# A nanobody at the loops and helix of a DUF1499 protein

A tyrosine in a loop was the landmark of this site on a DUF1499 domain-containing protein from Anaeromicrobium. The site also took in a helix, a tryptophan-bearing N-terminal loop and a loop carrying an arginine. The binder was a 112-residue nanobody, numbered sequentially rather than by an antibody scheme. Every structure and binding outcome here was computed, not measured.

Target sequence: MKTGWIGLGAITVYTYSKNNSIPNNLGVHEGRLAKLPYARKGVSTQTNNFEKQIEPMKFKGSLEKSKERIKKIINRYSNSKIIKEEKNYLHVVFESSKMKFKDDVEFYFNEEKKIIDCRSVARVGYYDFKVNRKRYAKIREEYR

Starting binder: EVQLVESGGGLVQAGGSLRLSCVASGIPIELVPIAWYRQPPGNERDWVATIWKDKLEYADSVKGRFTVSRDNAKNTLYLQMNSLEPEDTATYYCWDELFEIWGQGTLVTVSS

Modelled complex:
């Protein structure tokens, strides 16, 4: 191994560490969720990239009623965990069954527009962003 | 410590070919997913292709025209670009998906 080079063991430890660390860029800033990473591992209601774009959901009554409806849906997923809840925001982690890879799913309840924005991104590795898209489509269908 | 350096960009007429190189240091390229991205003038960076182990994936816009290969002994990733079109004009970047490291980019200009 060349001096100063990263080997397979260090890569494995780094991958494990990154998968188990909450990204620093989560949250809402001035009505916006974070931009999607350049990697093909996420979807967002707020992106201009049509390949990664998903449609927002509309409120059903108040913000509180809409948020409780989302939480009900999320709680039906055994592989999900709500990590953070604020008045207008939810952060949910979904975990894959075999490799235990984590996806961070954020919902922003936009009072002004009466819509629910979403960002759904895998933490690490080569990962098909279709999983994030398919899960959102299912949640959106259940939310209807 | 991990560094990616692209080269091989230049001016080429439509229909022509170029081969880009991405030389990596600090990490063996076969151990991480590595991708090519491109940034057309005035636009965001777009995904072009990814190589990981035995899997190659290409954006629809380049499939059949671009080929990714690697030489592990030289720790180098290649992007062979054939049948170039003016729409392929961009700065091309090598991207380490695990550590999220970009190279500095190499400019490809395809003229009519």
């Amino acid at each position: 191994m060349k001096t100063g080079w990263i080997g397979l063991g260090a890569i494995t430890v780094y991958t494990y560490s990154k998968n188990n660390s909450i990204p620093n860029n989560l949250g809402v800033h001035e009505g916006r969720l974070a931009k999607l990473p350049y990697a093909r591992k996420g979807v967002s209601t707020q992106t201009n990239n049509f390949e990664k774009q998903i449609e927002p959901m509309k409120f059903k009554g108040s913000l509180e009623k809409s948020k409780e409806r989302i939480k009900k849906i999320i709680n039906r997923y055994s592989n999900s965990k709500i990590i953070k809840e604020e008045k207008n925001y939810l952060h949910v982690v979904f975990e894959s069954s075999k490799m235990k890879f984590k996806d961070d799913v954020e919902f922003y309840f936009n009072e002004e527009k009466k819509i629910i924005d979403c960002r759904s991104v895998a933490r690490v590795g080569y990962y098909d962003f279709k999983v994030n898209r398919k899960r959102y489509a299912k949640i959106r269908e259940e939310y209807r | 410590e991990v560094q990616l350096v692209e080269s091989g960009g230049g001016l080429v007429q439509a229909g022509g070919s170029l081969r880009l190189s991405c030389v990596a240091s600090g990490i063996p390229i076969e151990l991480v997913p590595i991708a090519w991205y491109r940034q057309p003038p005035g636009n965001e960076r777009d995904w072009v292709a990814t190589i990981w182990k035995d899997k190659l994936e290409y954006a629809d816009s380049v499939k059949g025209r671009f080929t990714v290969s690697r030489d592990n002994a030289k720790n180098t990733l290649y992007l062979q670009m054939n049948s170039l079109e003016p729409e392929d004009t961009a700065t091309y970047y090598c991207w380490d998906e695990l550590f999220e490291i970009w190279g500095q980019g190499t400019l490809v200009t395809v003229s009519s």

Each design was compared with the parent sequence, the best binder up to that point. Edits were carried forward only where stated.

## CDR3 and CDR1 around target Ile6

F99R replaced a CDR3 phenylalanine that lay against target Ile6 and Tyr14. The variant lost predicted affinity. Arg99 reached only Tyr14, and binder Leu98 lost its backbone hydrogen bond to target Lys18. A charged side chain probably suited this nonpolar patch poorly.

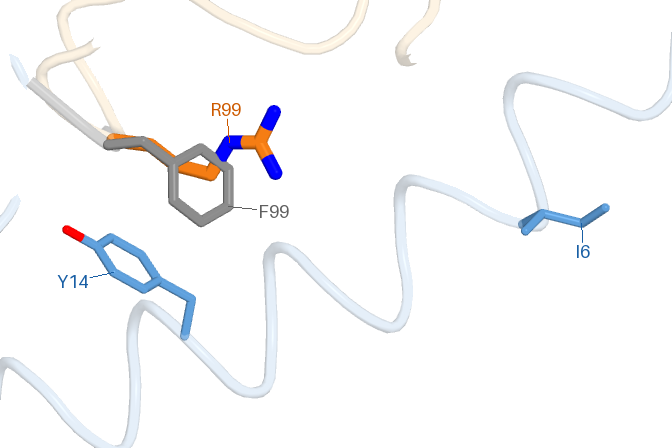
F99R beside target Ile6 and Tyr14, with the old side chain gray, the new one orange and target residues blue. These views use one predicted model apiece and draw its polar contacts as dashes; a bond that most other predictions lack is treated as absent in the text.

P33L changed a CDR1 proline resting on target Tyr126, while F99I changed the phenylalanine on Ile6 and Tyr14. Placed in the parent sequence, they shifted predicted binding very unfavorably. No reliable pose emerged, so contacts could not explain the loss.

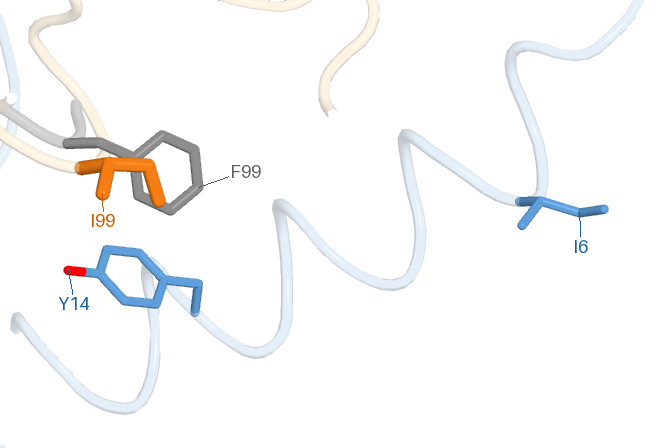
F99I with target Ile6 and Tyr14.

I27T and V32I altered CDR1, where Ile27 packed against target Ile11 and Val32 only grazed it. Predicted binding strength seemed level with the parent sequence. Thr27 met target Ile6 and hydrogen-bonded to its backbone, perhaps offsetting the lost Ile11 contact and Leu98's lost bond to target Lys18. Ile32 remained peripheral.

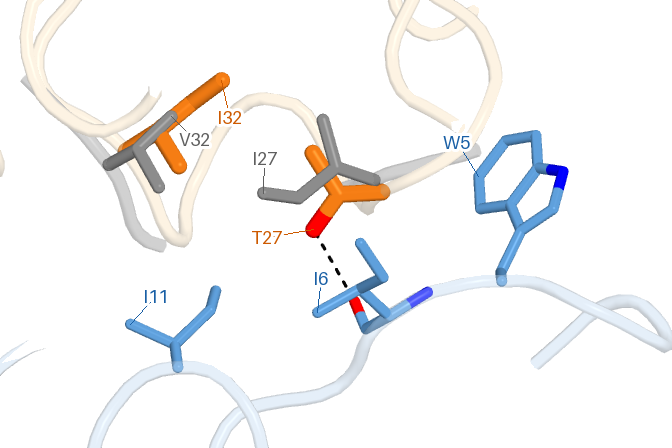
I27T and V32I with target Trp5, Ile6 and Ile11.

G26P replaced a CDR1 glycine hydrogen-bonded, backbone to backbone, with target Ile6; F99W enlarged the ring on Ile6 and Tyr14. The prediction was for greatly weakened binding. The complex could not be placed confidently. Proline lacks a backbone NH and tryptophan needs more room, so either could have been responsible.

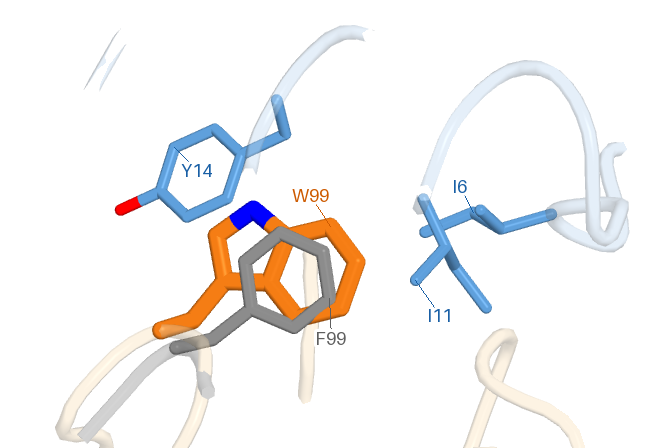
F99W with target Ile6, Ile11 and Tyr14.

## The helix and its neighboring loops

L31E put a charge on a CDR1 position covering target Gly7, Leu8 and Ile11, and P33Y replaced the proline on Tyr126. The variant performed worse than the parent sequence in the prediction. Glu31 retained only Leu8. Tyr33 touched target Gly125 and Tyr126, and binder Ala35, Trp47 and Trp95 also reached Tyr126. Lost nonpolar coverage may have outweighed these additions.

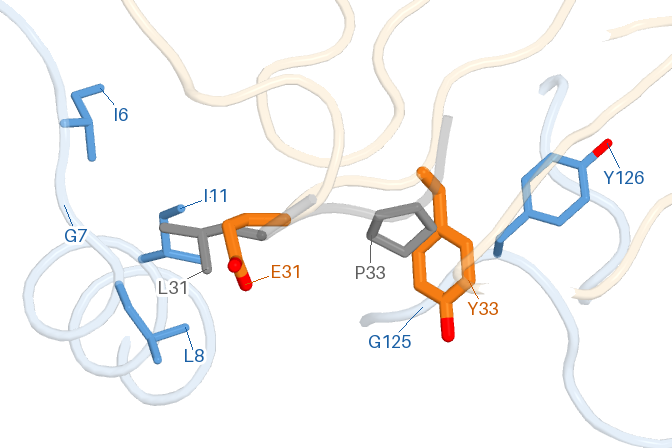
L31E and P33Y with target Ile6, Gly7, Leu8, Ile11, Gly125 and Tyr126.

I27M changed the isoleucine on target Ile11. L98W changed a CDR3 leucine that contacted Ile11 and Tyr14 and bonded to Lys18. Computed affinity fell. Met27 moved to target Ile6, while Trp98 spread across Ile11, Tyr14, Thr15 and Gly125, hydrogen-bonding to Thr15 instead of Lys18. The broader contact did not explain the decline.

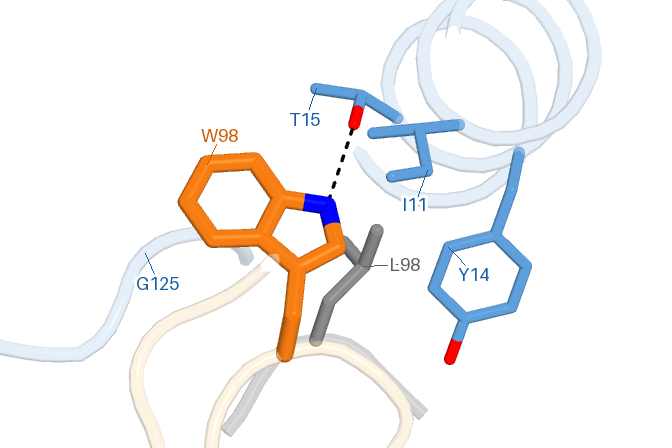
L98W with target Ile11, Tyr14, Thr15 and Gly125.

G26S added a small side chain at the backbone link to target Ile6. It left predicted binding where it was. Ser26 kept the hydrogen bond, which evidently did not require glycine.

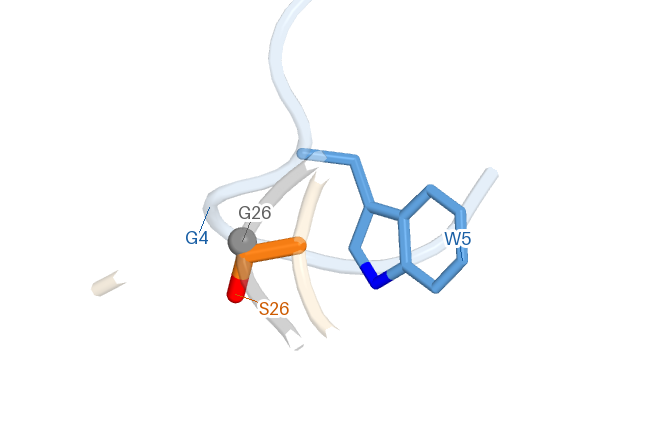
G26S with target Gly4 and Trp5.

P28L replaced the CDR1 proline on target Trp5, and V32I the valine skirting Ile11. Modelled binding strength seemed on a level with the parent sequence. Leu28 still covered Trp5, suggesting that either nonpolar side chain could serve, while Ile32 made no lasting contact. Binder Ile27 gained target Ile6, but the Asn75 contact with target Trp5 and the Leu98 bond to target Lys18 disappeared.

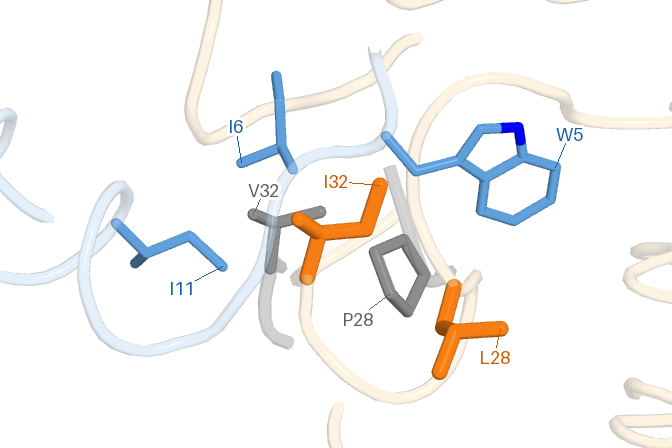
P28L and V32I with target Trp5, Ile6 and Ile11.

E57S removed a CDR2 glutamate that formed a salt bridge with target Arg40 and a hydrogen bond with Tyr126. L98I reshaped the leucine on Ile11, Tyr14 and Lys18. Predicted binding was essentially unchanged. Ser57 only brushed Arg40, and Ile98 kept Ile11 and Tyr14 but not Lys18. Those polar links appeared dispensable in this combination.

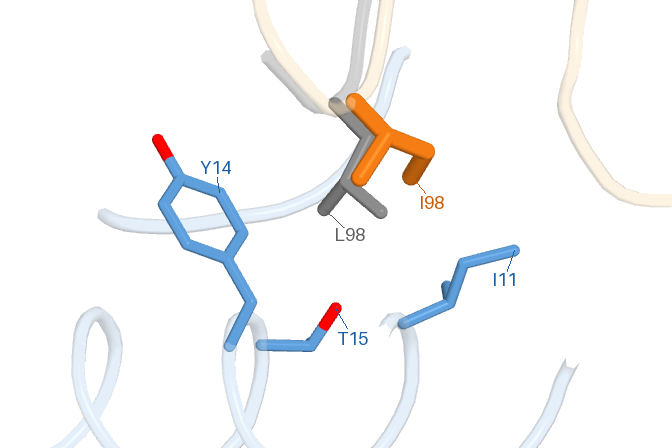
L98I with target Ile11, Tyr14 and Thr15.

G26F and I27F put rings where the binder met the target's Ile6 backbone and Ile11. The variant was computed to perform on par with the parent sequence. Phe26 kept the backbone bond and lay against target Trp5, while Phe27 made little contact. Binder Leu98 traded target Ile11 for Thr15, and binder Glu97 paired with target Lys41. Gains and losses may have cancelled.

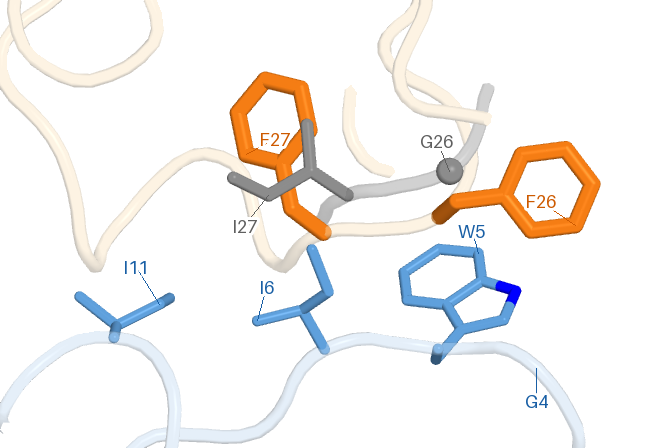
G26F and I27F with target Gly4, Trp5, Ile6 and Ile11.

F99V shortened the side chain spanning target Ile6 and Tyr14. The variant lost predicted affinity. Like arginine, valine touched only Tyr14, and Leu98's bond to target Lys18 vanished. Being nonpolar was apparently insufficient without the phenyl ring's reach and shape.

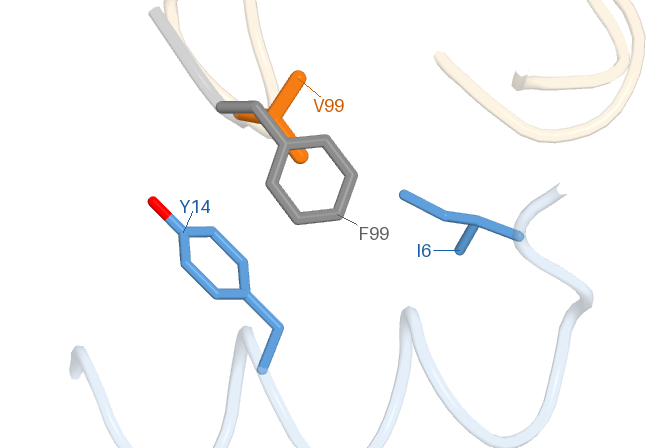
F99V with target Ile6 and Tyr14.

## The Tyr126 loop and the wider interface

W52F shrank a CDR2 ring on target Tyr126, and L98V trimmed the leucine on Ile11, Tyr14 and Lys18. Together they shifted predicted binding favorably, and this design became the parent sequence. Both kept their nonpolar contacts, though the Lys18 bond went. Binder Val32 now met target Ile11, and binder Glu97 bonded to the target's Gly125 backbone. Smaller side chains may have allowed closer seating, but neither edit was tested alone.

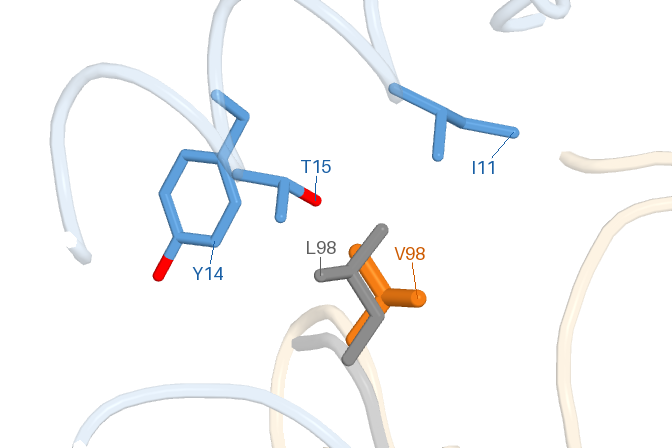
L98V with target Ile11, Tyr14 and Thr15.

V32I changed the valine now on target Ile11, and T50V a CDR2 threonine on Tyr126. Predicted binding strength seemed higher than for the parent sequence, and both edits were carried forward. Ile32 only grazed Ile11, while Val50 stayed on Tyr126. Binder Glu97 gained a bond to that tyrosine's backbone, and binder Glu44 lost its salt bridge to target Lys35. A methyl in place of a hydroxyl plausibly suited the ring, although the gain could be credited only to the pair.

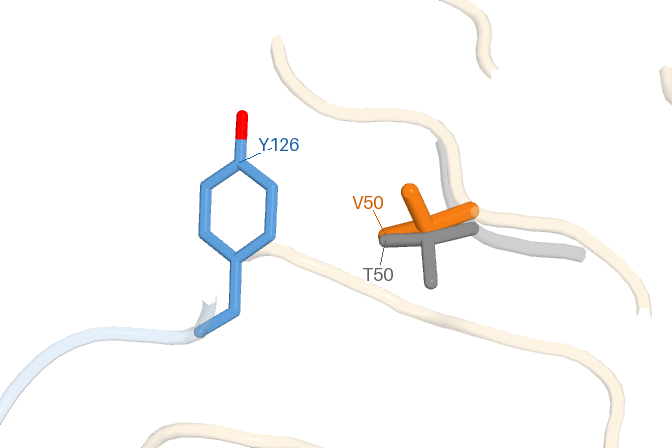
T50V with target Tyr126.

G26N altered the backbone partner of target Ile6, and E57I the glutamate paired with Arg40. Predicted binding was greatly weakened relative to the parent sequence. Asn26 kept its backbone bond and added contacts with target Gly4 and Trp5, while Ile57 lay against target Tyr127. Binder Ile27 lost target Ile6, and Glu97 lost its bond to target Tyr126. The missing salt bridge alone was an unconvincing explanation, since the E57S design had tolerated its loss.

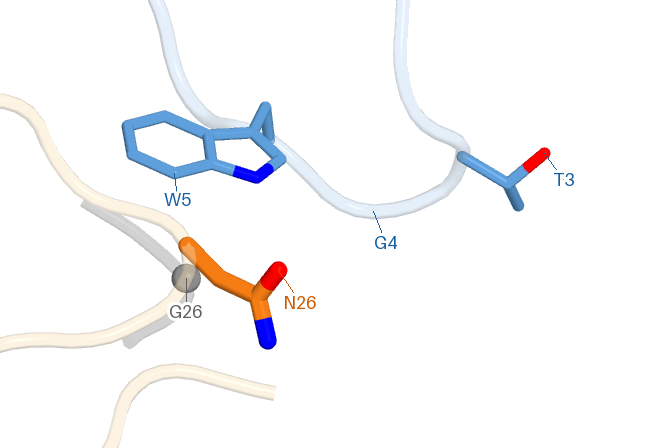
G26N with target Thr3, Gly4 and Trp5.

P33A trimmed the proline on target Tyr126. The variant performed on par with the parent sequence in the prediction. Ala33 held that contact, joined by binder Trp95, while binder Glu97 lost its bonds to the target's Gly125 and Tyr126 backbone. A small side chain seemed sufficient at position 33.

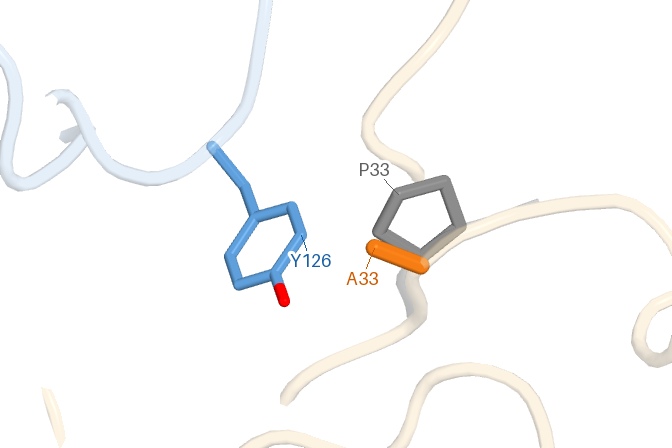
P33A with target Tyr126.

L31P replaced the leucine over target Gly7, Leu8 and Ile11, and F52L the ring on Tyr126. The variant lost computed affinity. Pro31 only skimmed Leu8, and Leu52 scarcely reached Tyr126. Thinner packing at either spot could have been the cause.

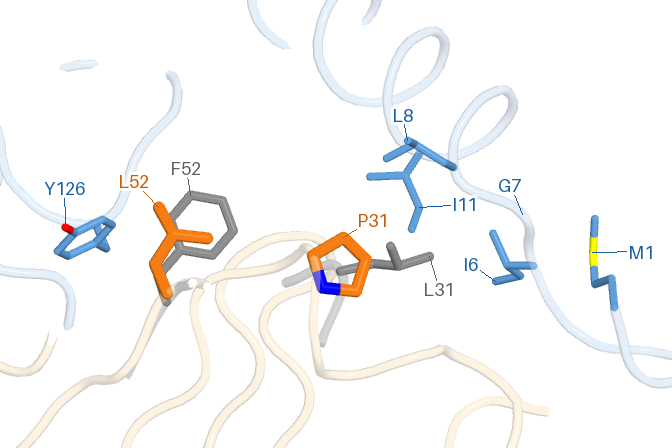
L31P and F52L with target Met1, Ile6, Gly7, Leu8, Ile11 and Tyr126.

E97T replaced a CDR3 glutamate that lay against target Gly125 and Tyr126 and hydrogen-bonded to their backbone. It shifted predicted binding favorably and joined the parent sequence. Thr97 simply rested on Tyr126, which binder Phe52 no longer touched. A compact, neutral side chain may have cost less to bury than a carboxylate, despite the lost bonds.

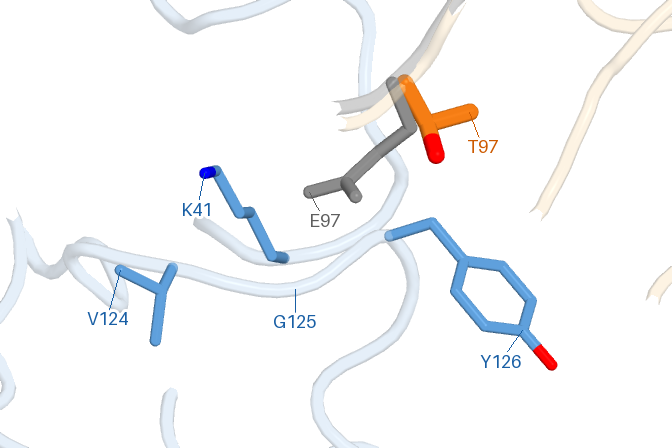
E97T with target Lys41, Val124, Gly125 and Tyr126.

P33F enlarged the proline on target Tyr126, and F99M replaced the ring then spanning Ile6, Ile11 and Tyr14. Predicted binding strength seemed far lower than for the parent sequence. Phe33 reached target Tyr126 and Tyr127, but Met99 let go of Ile11 and binder Val98 lost target Tyr14. Bulk at position 33 or the missing ring at 99 may have loosened the fit along the helix.

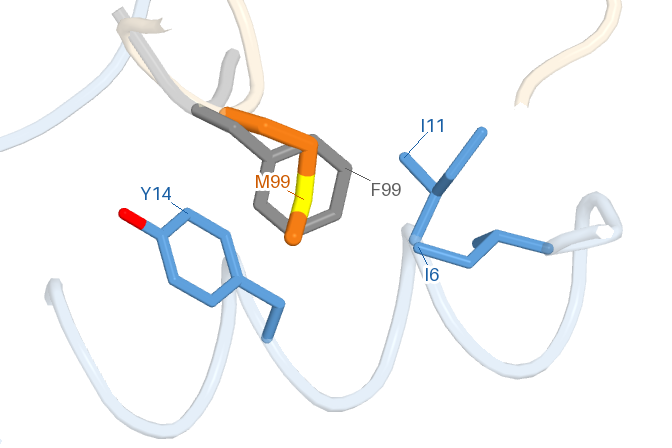
F99M with target Ile6, Ile11 and Tyr14.

## What the target favored

The best design overall carried V32I, T50V, W52F, E97T and L98V. It had a confidently modelled interface and was predicted to bind far better than the starting binder.

Final binder: EVQLVESGGGLVQAGGSLRLSCVASGIPIELIPIAWYRQPPGNERDWVAVIFKDKLEYADSVKGRFTVSRDNAKNTLYLQMNSLEPEDTATYYCWDTVFEIWGQGTLVTVSS

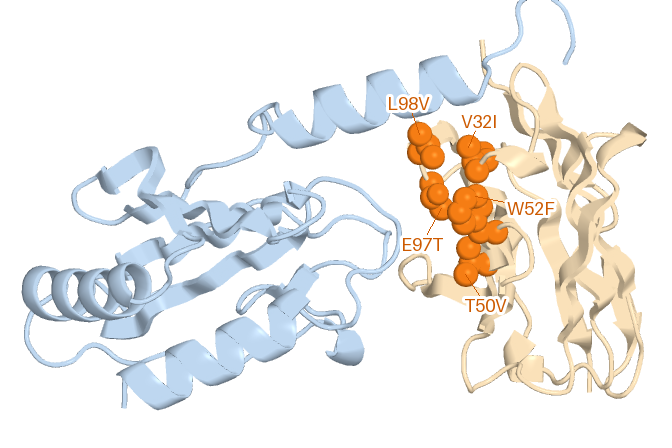
The final complex, with the target pale blue, the binder pale orange and side chains that differ from the start as orange spheres.

The predictions favored nonpolar coverage of target Ile6, Ile11 and Tyr14, with phenylalanine at binder position 99, leucine at 31 and a compact aliphatic residue at 98. Around target Tyr126 they favored small, uncharged side chains: proline or alanine at 33, valine at 50 and threonine at 97.

Binder position 26 accepted glycine, serine or phenylalanine with its backbone bond to target Ile6 intact, and position 28 accepted proline or leucine against target Trp5. Binder Tyr37, Arg45, Trp95 and Trp102 surrounded target Tyr38, and binder Trp47 lay against target Arg40, though none was edited. Salt bridges joined binder Glu57 to target Arg40 and binder Glu100 to target Lys18.

The predictions argued most directly against arginine or valine at 99. Bulky residues at 33, glutamate or proline at 31, proline at 26, tryptophan at 98 and G26N with E57I were also disfavored, though only in paired edits. Extra contacts alone did not reliably improve predicted binding.